The binder covers a charged, largely helical surface of a DUF86 domain-containing protein from the TACK group of archaea. It is a nanobody, and it meets this surface with its three CDR loops and part of its framework. Every structure and binding outcome described here comes from a predictive model, and none has been measured.

Target sequence: MKKYTFTGLLNTIIRFEEELSKLLSEKGFMELAEESVKRRERLREVSNVIIVEMTLEPIYTIDFWVELDKIRKYKDPIEIRKAINDVYREVVEAVEPVSMEFANQLKSFI

Starting binder: DVQLQASGGGSVQAGGSLRLSCVASQNISIFKSLGWYRQVPGSQRERVALIKKGKLLYAGSVEGRFTISRDNAKNSIYLQMNNLKPEDSAVYYCRARDYDEYWGQGTQVTVSS

Computed backbone of the complex, before any changes:
């Protein structure tokens, strides 16, 4: 488990998607890479417009770089998609008690 | 394919208790999380309780009054609801999650003052 502020978590997910799209392109999985780019673009829009309910409570969830390393080892795009969806379900469960609105945005990526 | 069957809802006076049950069509030990959610018409579904990685998590509004539990032998998830309040009135849904998520059909809880 890693500790995040709300803004730190959002920025970390954006960085995760940046690295994920590069990884997927390197593997030749262009559809998955395009989906990653689209999720990142939507997250940047969230970052720019959502006035998140002011909370200072930390959010505890996964280490995204550990998850990226796991995805790097998969060869089957079906398994990669399952792994990406699992990342988002973990984050949704961590964010639900803090912001249902952000949780619902993340659910839309699954 | 996983099916969840929720039961145990009903009408009760404030201060009363109810026990919700949810039976899964297969082994619940395979799921990454198990939980109960509730929904009042016109609102988004909200999480009430969650079992995840051996930990029990509760919404602040129900902590100390509700207890989530599981019985793997019966493929069942429970919600013990004590000291019920009118604001607990909702449709309650059980949920089980692995890569996908599965929902029960809901069971109505009505608490009168």
């Amino acid at each position: 488990m890693k500790k995040y502020t709300f803004t730190g978590l959002l920025n970390t997910i954006i960085r995760f998607e940046e690295e994920l799209s590069k990884l997927l392109s390197e593997k030749g999985f262009m559809e998955l890479a395009e989906e990653s780019v689209k999720r990142r673009e939507r997250l940047r829009e969230v970052s720019n417009v959502i006035i998140v309910e002011m909370t200072l409570e930390p959010i505890y969830t996964i280490d995204f770089w550990v998850e990226l390393d796991k995805i790097r080892k998969y060869k089957d795009p079906i398994e990669i998609r399952k792994a990406i969806n699992d990342v988002y379900r973990e984050v949704v469960e961590a964010v639900e008690p803090v912001s249902m609105e952000f949780a619902n945005q993340l659910k839309s990526f699954i | 394919d996983v099916q969840l069957q929720a039961s145990g809802g009903g009408s009760v006076q404030a201060g009363g208790s109810l026990r919700l049950s949810c039976v899964a069509s297969q082994n619940i030990s395979i799921f990454k999380s198990l939980g109960w959610y509730r929904q009042v018409p016109g609102s988004q579904r909200e999480r009430v309780a969650l079992i995840k990685k051996g930990k029990l998590l509760y919404a602040g509004s129900v902590e100390g009054r509700f207890t989530i539990s599981r019985d793997n032998a019966k493929n069942s998830i429970y919600l013990q609801m004590n000291n019920l309040k009118p604001e607990d009135s909702a449709v309650y849904y059980c949920r089980a999650r692995d890569y996908d998520e599965y929902w029960g059909q809901g069971t109505q809880v009505t608490v009168s003052s």

Residues are numbered sequentially along each chain, without an antibody numbering scheme. The target presents an acidic ridge of Asp86, Glu90, Glu93 and Glu96, with the basic Lys82, Arg89 and Lys107 nearby. Each trial makes one swap in the best design so far, called the reference, and is judged against it.

## Trial 1: K32V

The binder's Lys32, in CDR1, forms a salt bridge with the target's Asp86. K32V is predicted to render the binder far less potent than the reference. The model finds no reliable placement for the variant, probably because a short, nonpolar valine cannot pair with the carboxylate.

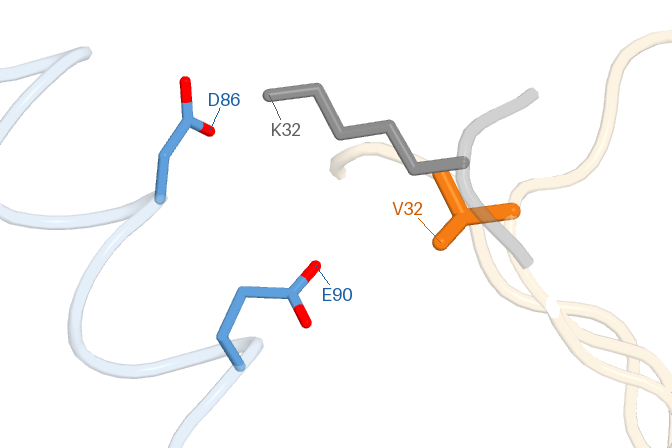
K32V beside the target's Asp86 and Glu90, with the old side chain gray, the new one orange and target residues blue. Each close-up shows one of several predicted models, with close polar atoms joined by dashes; the description keeps to bonds found in a majority of the models.

## Trial 2: R95D

In CDR3, Arg95 bridges to the target's Glu93 while lying close to the like-charged Arg89. With R95D in the binder, predicted affinity falls steeply. No dependable complex emerges, and the likely cause is that aspartate turns attraction to Glu93 into repulsion.

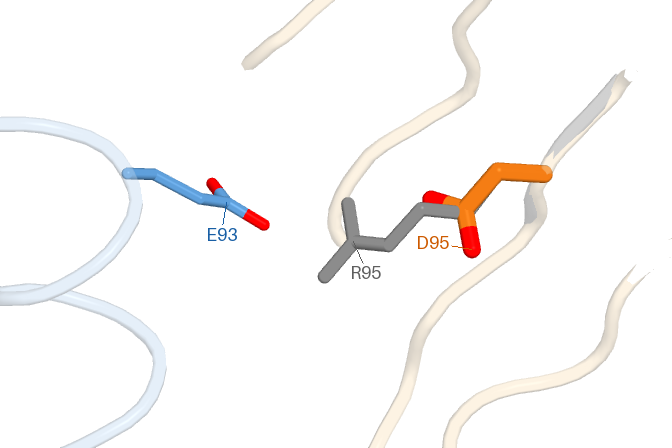
R95D laid onto the reference pose, beside the target's Glu93.

## Trial 3: R97H

Arg97 of CDR3 forms salt bridges with the target's Asp86, Glu90 and Glu93, and rests against Arg89 and Glu93. Per the model, binding after R97H moves sharply downward. The variant's position is uncertain. Histidine, shorter and mostly neutral, presumably cannot span these acids.

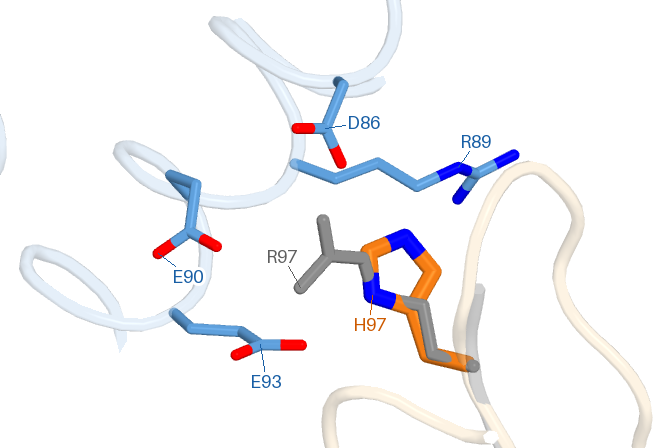
R97H laid onto the reference pose, among the target's Asp86, Arg89, Glu90 and Glu93.

## Trial 4: K32S

K32S puts a small polar residue in place of the CDR1 lysine that pairs with the target's Asp86. So edited, the binder is expected to bind much less strongly, and it has no convincing pose. Since serine fares like valine, the loss of lysine's charge and reach seems to matter more than the polarity of the replacement.

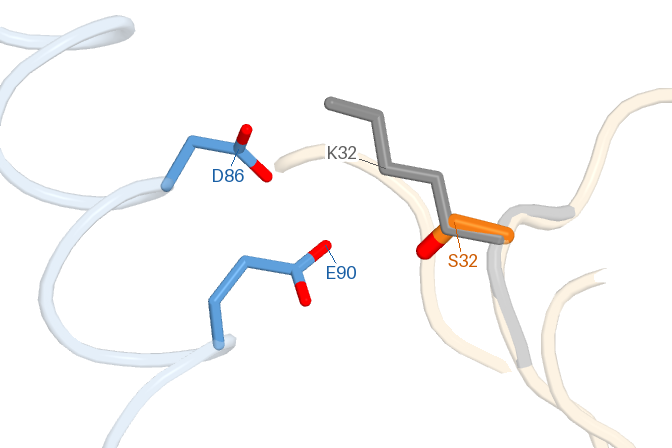
K32S laid onto the reference pose, near the target's Asp86 and Glu90.

## Trial 5: R97K

R97K substitutes lysine for the CDR3 arginine that engages the target's Asp86, Glu90 and Glu93. The swap renders the modelled binder far less potent, and its contacts cannot be assigned. Charge alone appears insufficient, perhaps because lysine's amine cannot spread hydrogen bonds across neighbouring carboxylates as the broad guanidinium group can.

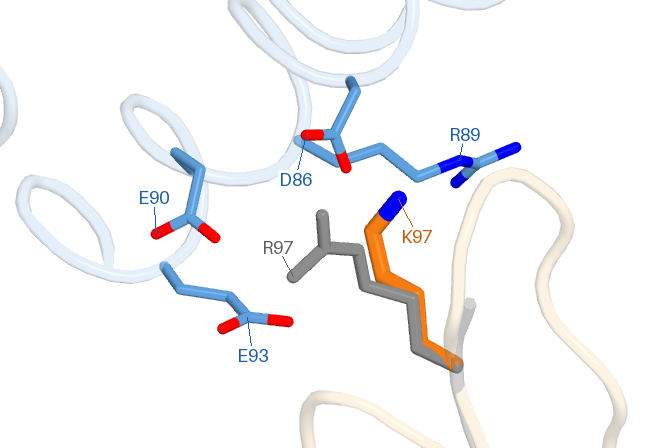
R97K superposed on the reference pose, with the target's Asp86, Arg89, Glu90 and Glu93.

## Trial 6: L50I

Leu50, in CDR2, only grazes the target's Glu93. When L50I enters the binder, computed affinity drops greatly and no trustworthy pose remains. So faint a contact does not explain the loss, although branching nearer the backbone might disturb adjacent binder side chains.

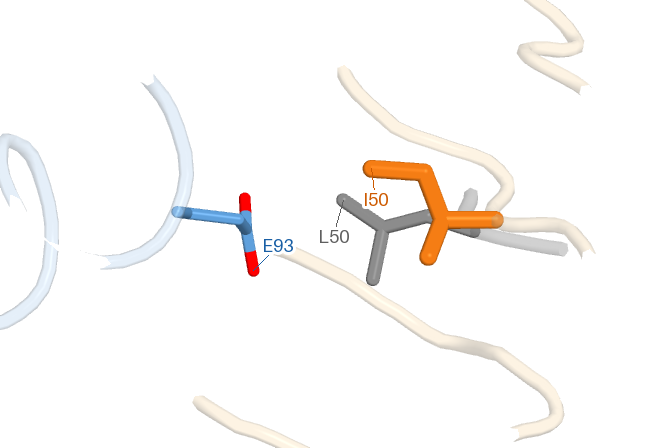
L50I beside the target's Glu93.

## Trial 7: S33R

Ser33 of CDR1 makes a hydrogen bond to the target's Glu93. After S33R, modelled binding moves far below that of the reference, and the complex is poorly defined. A positive charge suits an acidic partner in principle, but arginine is probably too large for a place where serine already reaches the target.

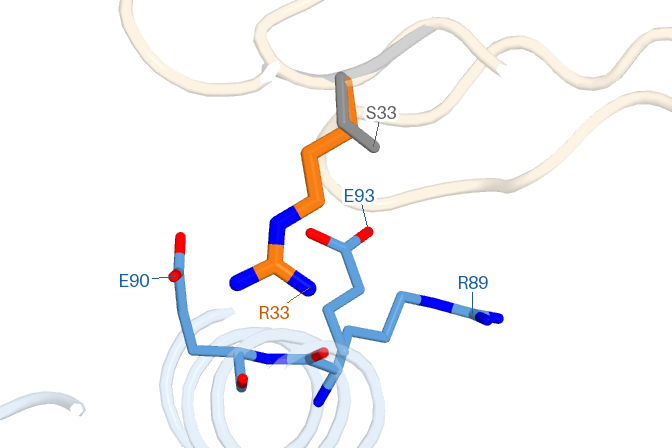
S33R laid onto the reference pose, near the target's Arg89, Glu90 and Glu93.

## Trial 8: K52N

The binder's Lys52, in CDR2, forms salt bridges with the target's Glu90 and Glu93. If edited by K52N, the binder is predicted to bind much less strongly. The model cannot place it securely, plausibly because asparagine has neither the charge nor the length to link these glutamates.

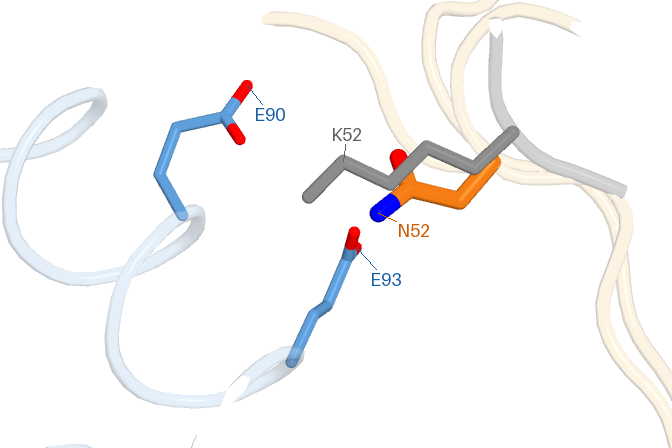
K52N laid onto the reference pose, facing the target's Glu90 and Glu93.

## Trial 9: K52H

K52H offers the target's Glu90 and Glu93 an imidazole ring in place of the same lysine. This is expected to leave the binder far less potent than the reference. Again no clear binding mode appears, and histidine's short reach and weak basicity are the likely reasons.

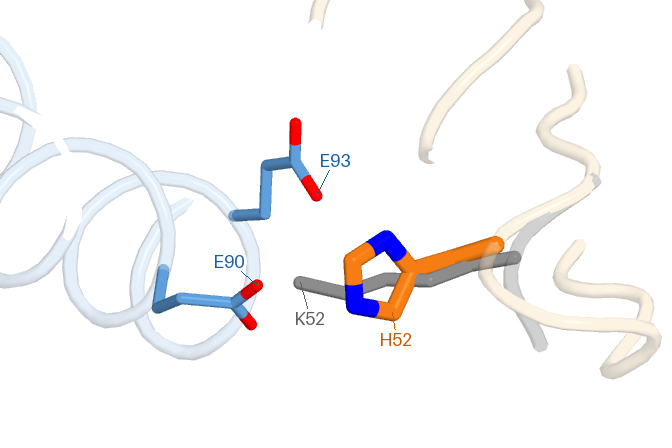
K52H superposed on the reference pose, with the target's Glu90 and Glu93.

## Trial 10: L50K

L50K introduces a positive charge where the CDR2 leucine brushes the target's Glu93. With this swap in place, predicted affinity falls a long way, and the pose is too uncertain to show any new salt bridge. Taken with L50I, the result suggests that leucine's particular shape supports the binder's own surface.

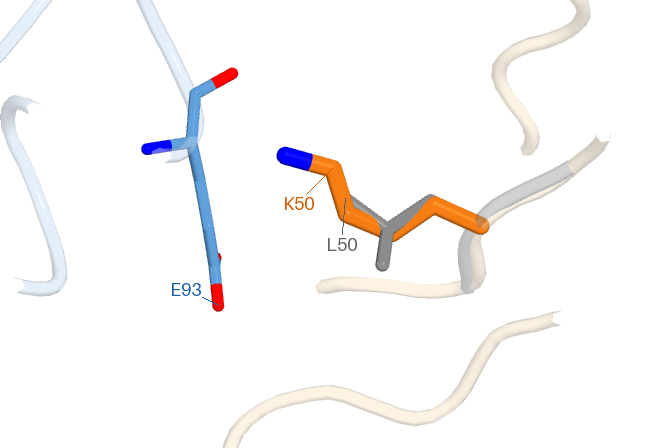
L50K laid onto the reference pose, near the target's Glu93.

## Trial 11: D100E

Asp100 of CDR3 makes only marginal contact with the target's Arg89. According to the model, binding after D100E moves upward, and the variant becomes the reference. Glu100 meets Arg89 just as lightly, so the contacts leave the gain unexplained. The extra methylene may position the charge better or favour a useful loop conformation.

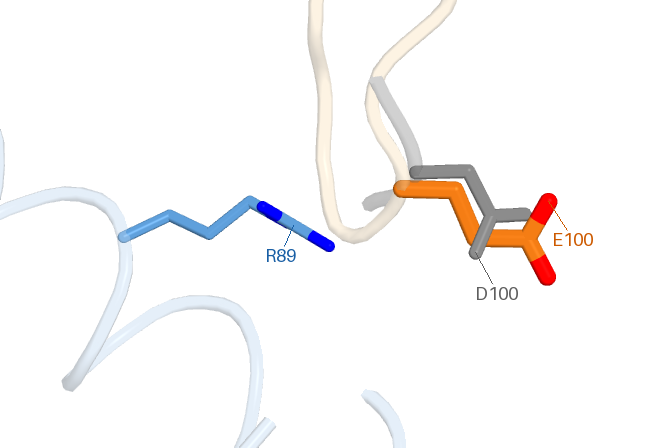
D100E beside the target's Arg89.

## Trial 12: K52R

With Glu100 carried forward, K52R changes the basic group that pairs with the target's Glu90 and Glu93. The edited binder is expected to bind far less strongly, and it lacks a credible pose. Because charge is conserved, this position seems also to require lysine's slender shape, which neither asparagine nor histidine reproduces.

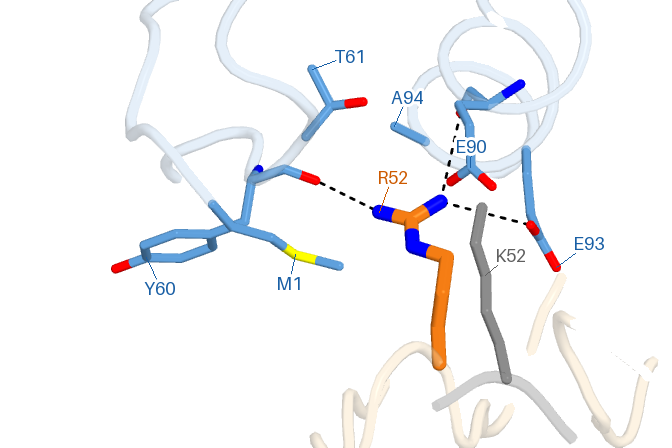
K52R with nearby target residues, including Met1, Tyr60, Glu90 and Glu93.

## Trial 13: R95K

R95K shortens the CDR3 side chain that bridges to the target's Glu93 and lies near Arg89. The swap is predicted to render the binder more potent, and it joins D100E in the reference. Lys95 keeps the Glu93 salt bridge without the close approach to Arg89, while the binder's Glu101 gains a salt bridge to the target's Lys107. Reduced repulsion and the added ion pair may both contribute.

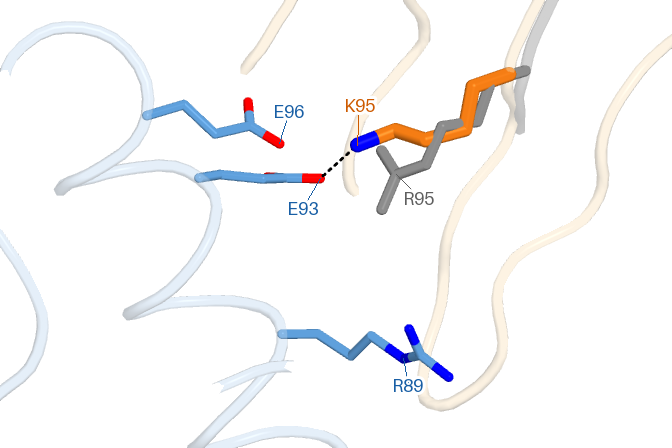
R95K among the target's Arg89, Glu93 and Glu96.

## Trial 14: S33K

S33K replaces the CDR1 hydroxyl that bonds to the target's Glu93 with an amine on a long chain. When the binder carries it, computed affinity falls heavily and the docking becomes unreliable. Lysine behaves like arginine here, which strengthens the inference that space is limited.

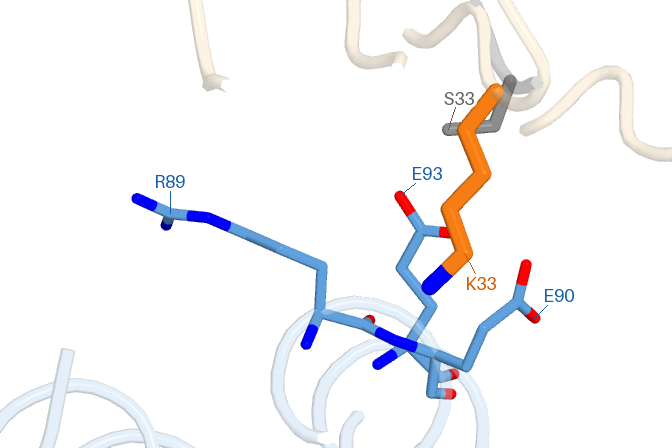
S33K laid onto the reference pose, near the target's Arg89, Glu90 and Glu93.

## Trial 15: R97N

The binder's Arg97 still ties together the target's Asp86, Glu90 and Glu93. Per the model, binding after R97N moves steeply downward, with no settled arrangement of the chains. A short, neutral amide probably supplies neither the salt bridges nor arginine's packing surface.

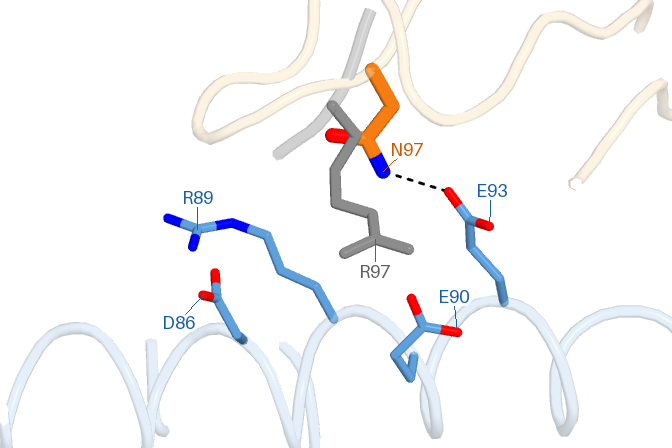
R97N with the target's Asp86, Arg89, Glu90 and Glu93.

## Trial 16: R97Y

R97Y places an aromatic ring where the same arginine pairs with the acidic ridge and lies against the target's Arg89 and Glu93. So changed, the binder is predicted to bind much less strongly, and its interface cannot be defined. Bulk without charge appears no more adequate than lysine's charge without a guanidinium group.

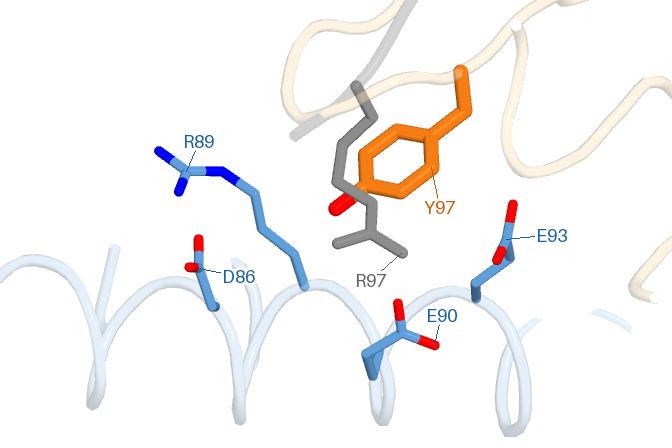
R97Y among the target's Asp86, Arg89, Glu90 and Glu93.

## Trial 17: K95H

The reference's Lys95 forms a salt bridge with the target's Glu93. K95H is expected to make the binder far less potent, and the model does not settle on a pose. Alongside R95D, this suggests that the position needs a lasting positive charge on a chain long enough to reach Glu93.

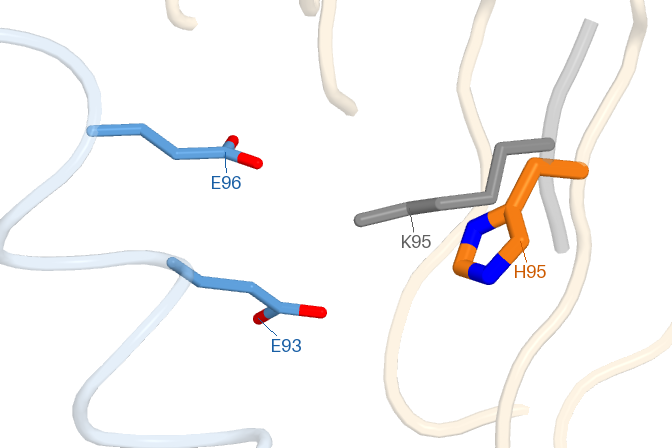
K95H near the target's Glu93 and Glu96.

## Trial 18: Y99Q

In the reference, Tyr99 of CDR3 lies against the target's Lys82 and Asp86. When Y99Q is put into the binder, predicted affinity falls. Gln99 still touches Asp86 and makes a backbone hydrogen bond to the target's Arg89, but no longer rests on Lys82. Packing is also lost between the binder's Lys32 and Asp86, and between the binder's Glu101 and Arg89. The ring therefore seems to help seat its neighbours.

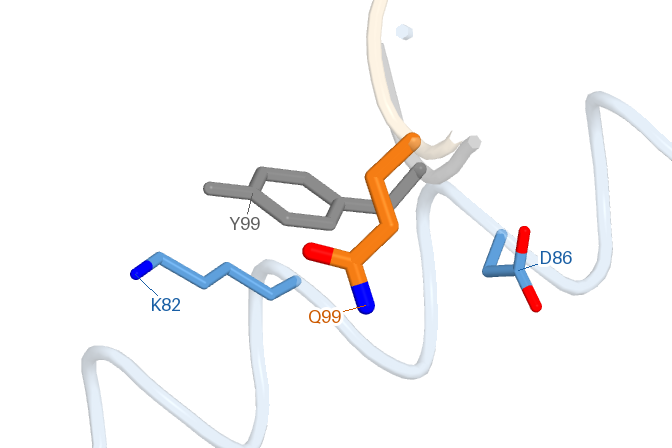
Y99Q beside the target's Lys82 and Asp86.

## The resulting design

The best design overall carries D100E and R95K. It is predicted to bind far better than the starting binder, although the model is only moderately sure of its interface.

Final binder: DVQLQASGGGSVQAGGSLRLSCVASQNISIFKSLGWYRQVPGSQRERVALIKKGKLLYAGSVEGRFTISRDNAKNSIYLQMNNLKPEDSAVYYCKARDYEEYWGQGTQVTVSS

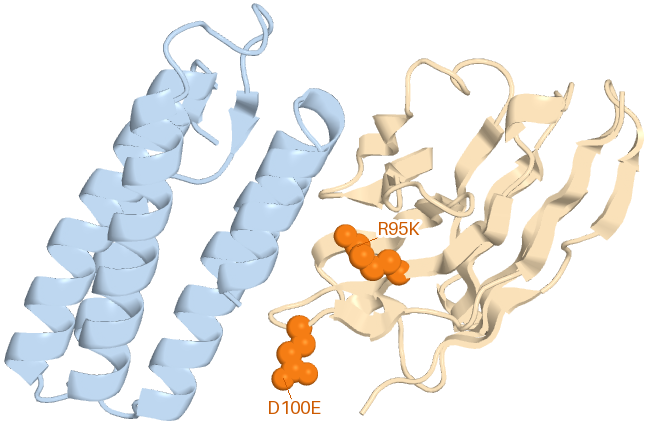
The whole final complex, with the target pale blue, the binder pale orange and the side chains changed by D100E and R95K as orange spheres.

The predictions favour a binder that answers the acidic ridge with precisely shaped basic side chains. Arg97 is central, spanning the target's Asp86, Glu90 and Glu93. Around it, the binder's Lys32 pairs with Asp86, Lys52 with Glu90 and Glu93, and Lys95 with Glu93 while keeping clear of the target's Arg89. The model also prefers a small serine at binder position 33, leucine at 50, tyrosine at 99 and glutamate at 100.

Other modelled contacts remain untested by swaps. The binder's Glu101 pairs with the target's Arg89 and Lys107, while in the framework Tyr37 and Arg47 engage the target's Glu96, and Gln44 rests on its Met100.

The predictions argue against removing or reversing the charges of those basic CDR residues, adding long basic side chains at binder positions 33 or 50, and treating similar residues as interchangeable. This target appears to want arginine at binder position 97 but lysine at 52 and 95, so each positive charge is best carried by the side chain that fits its site.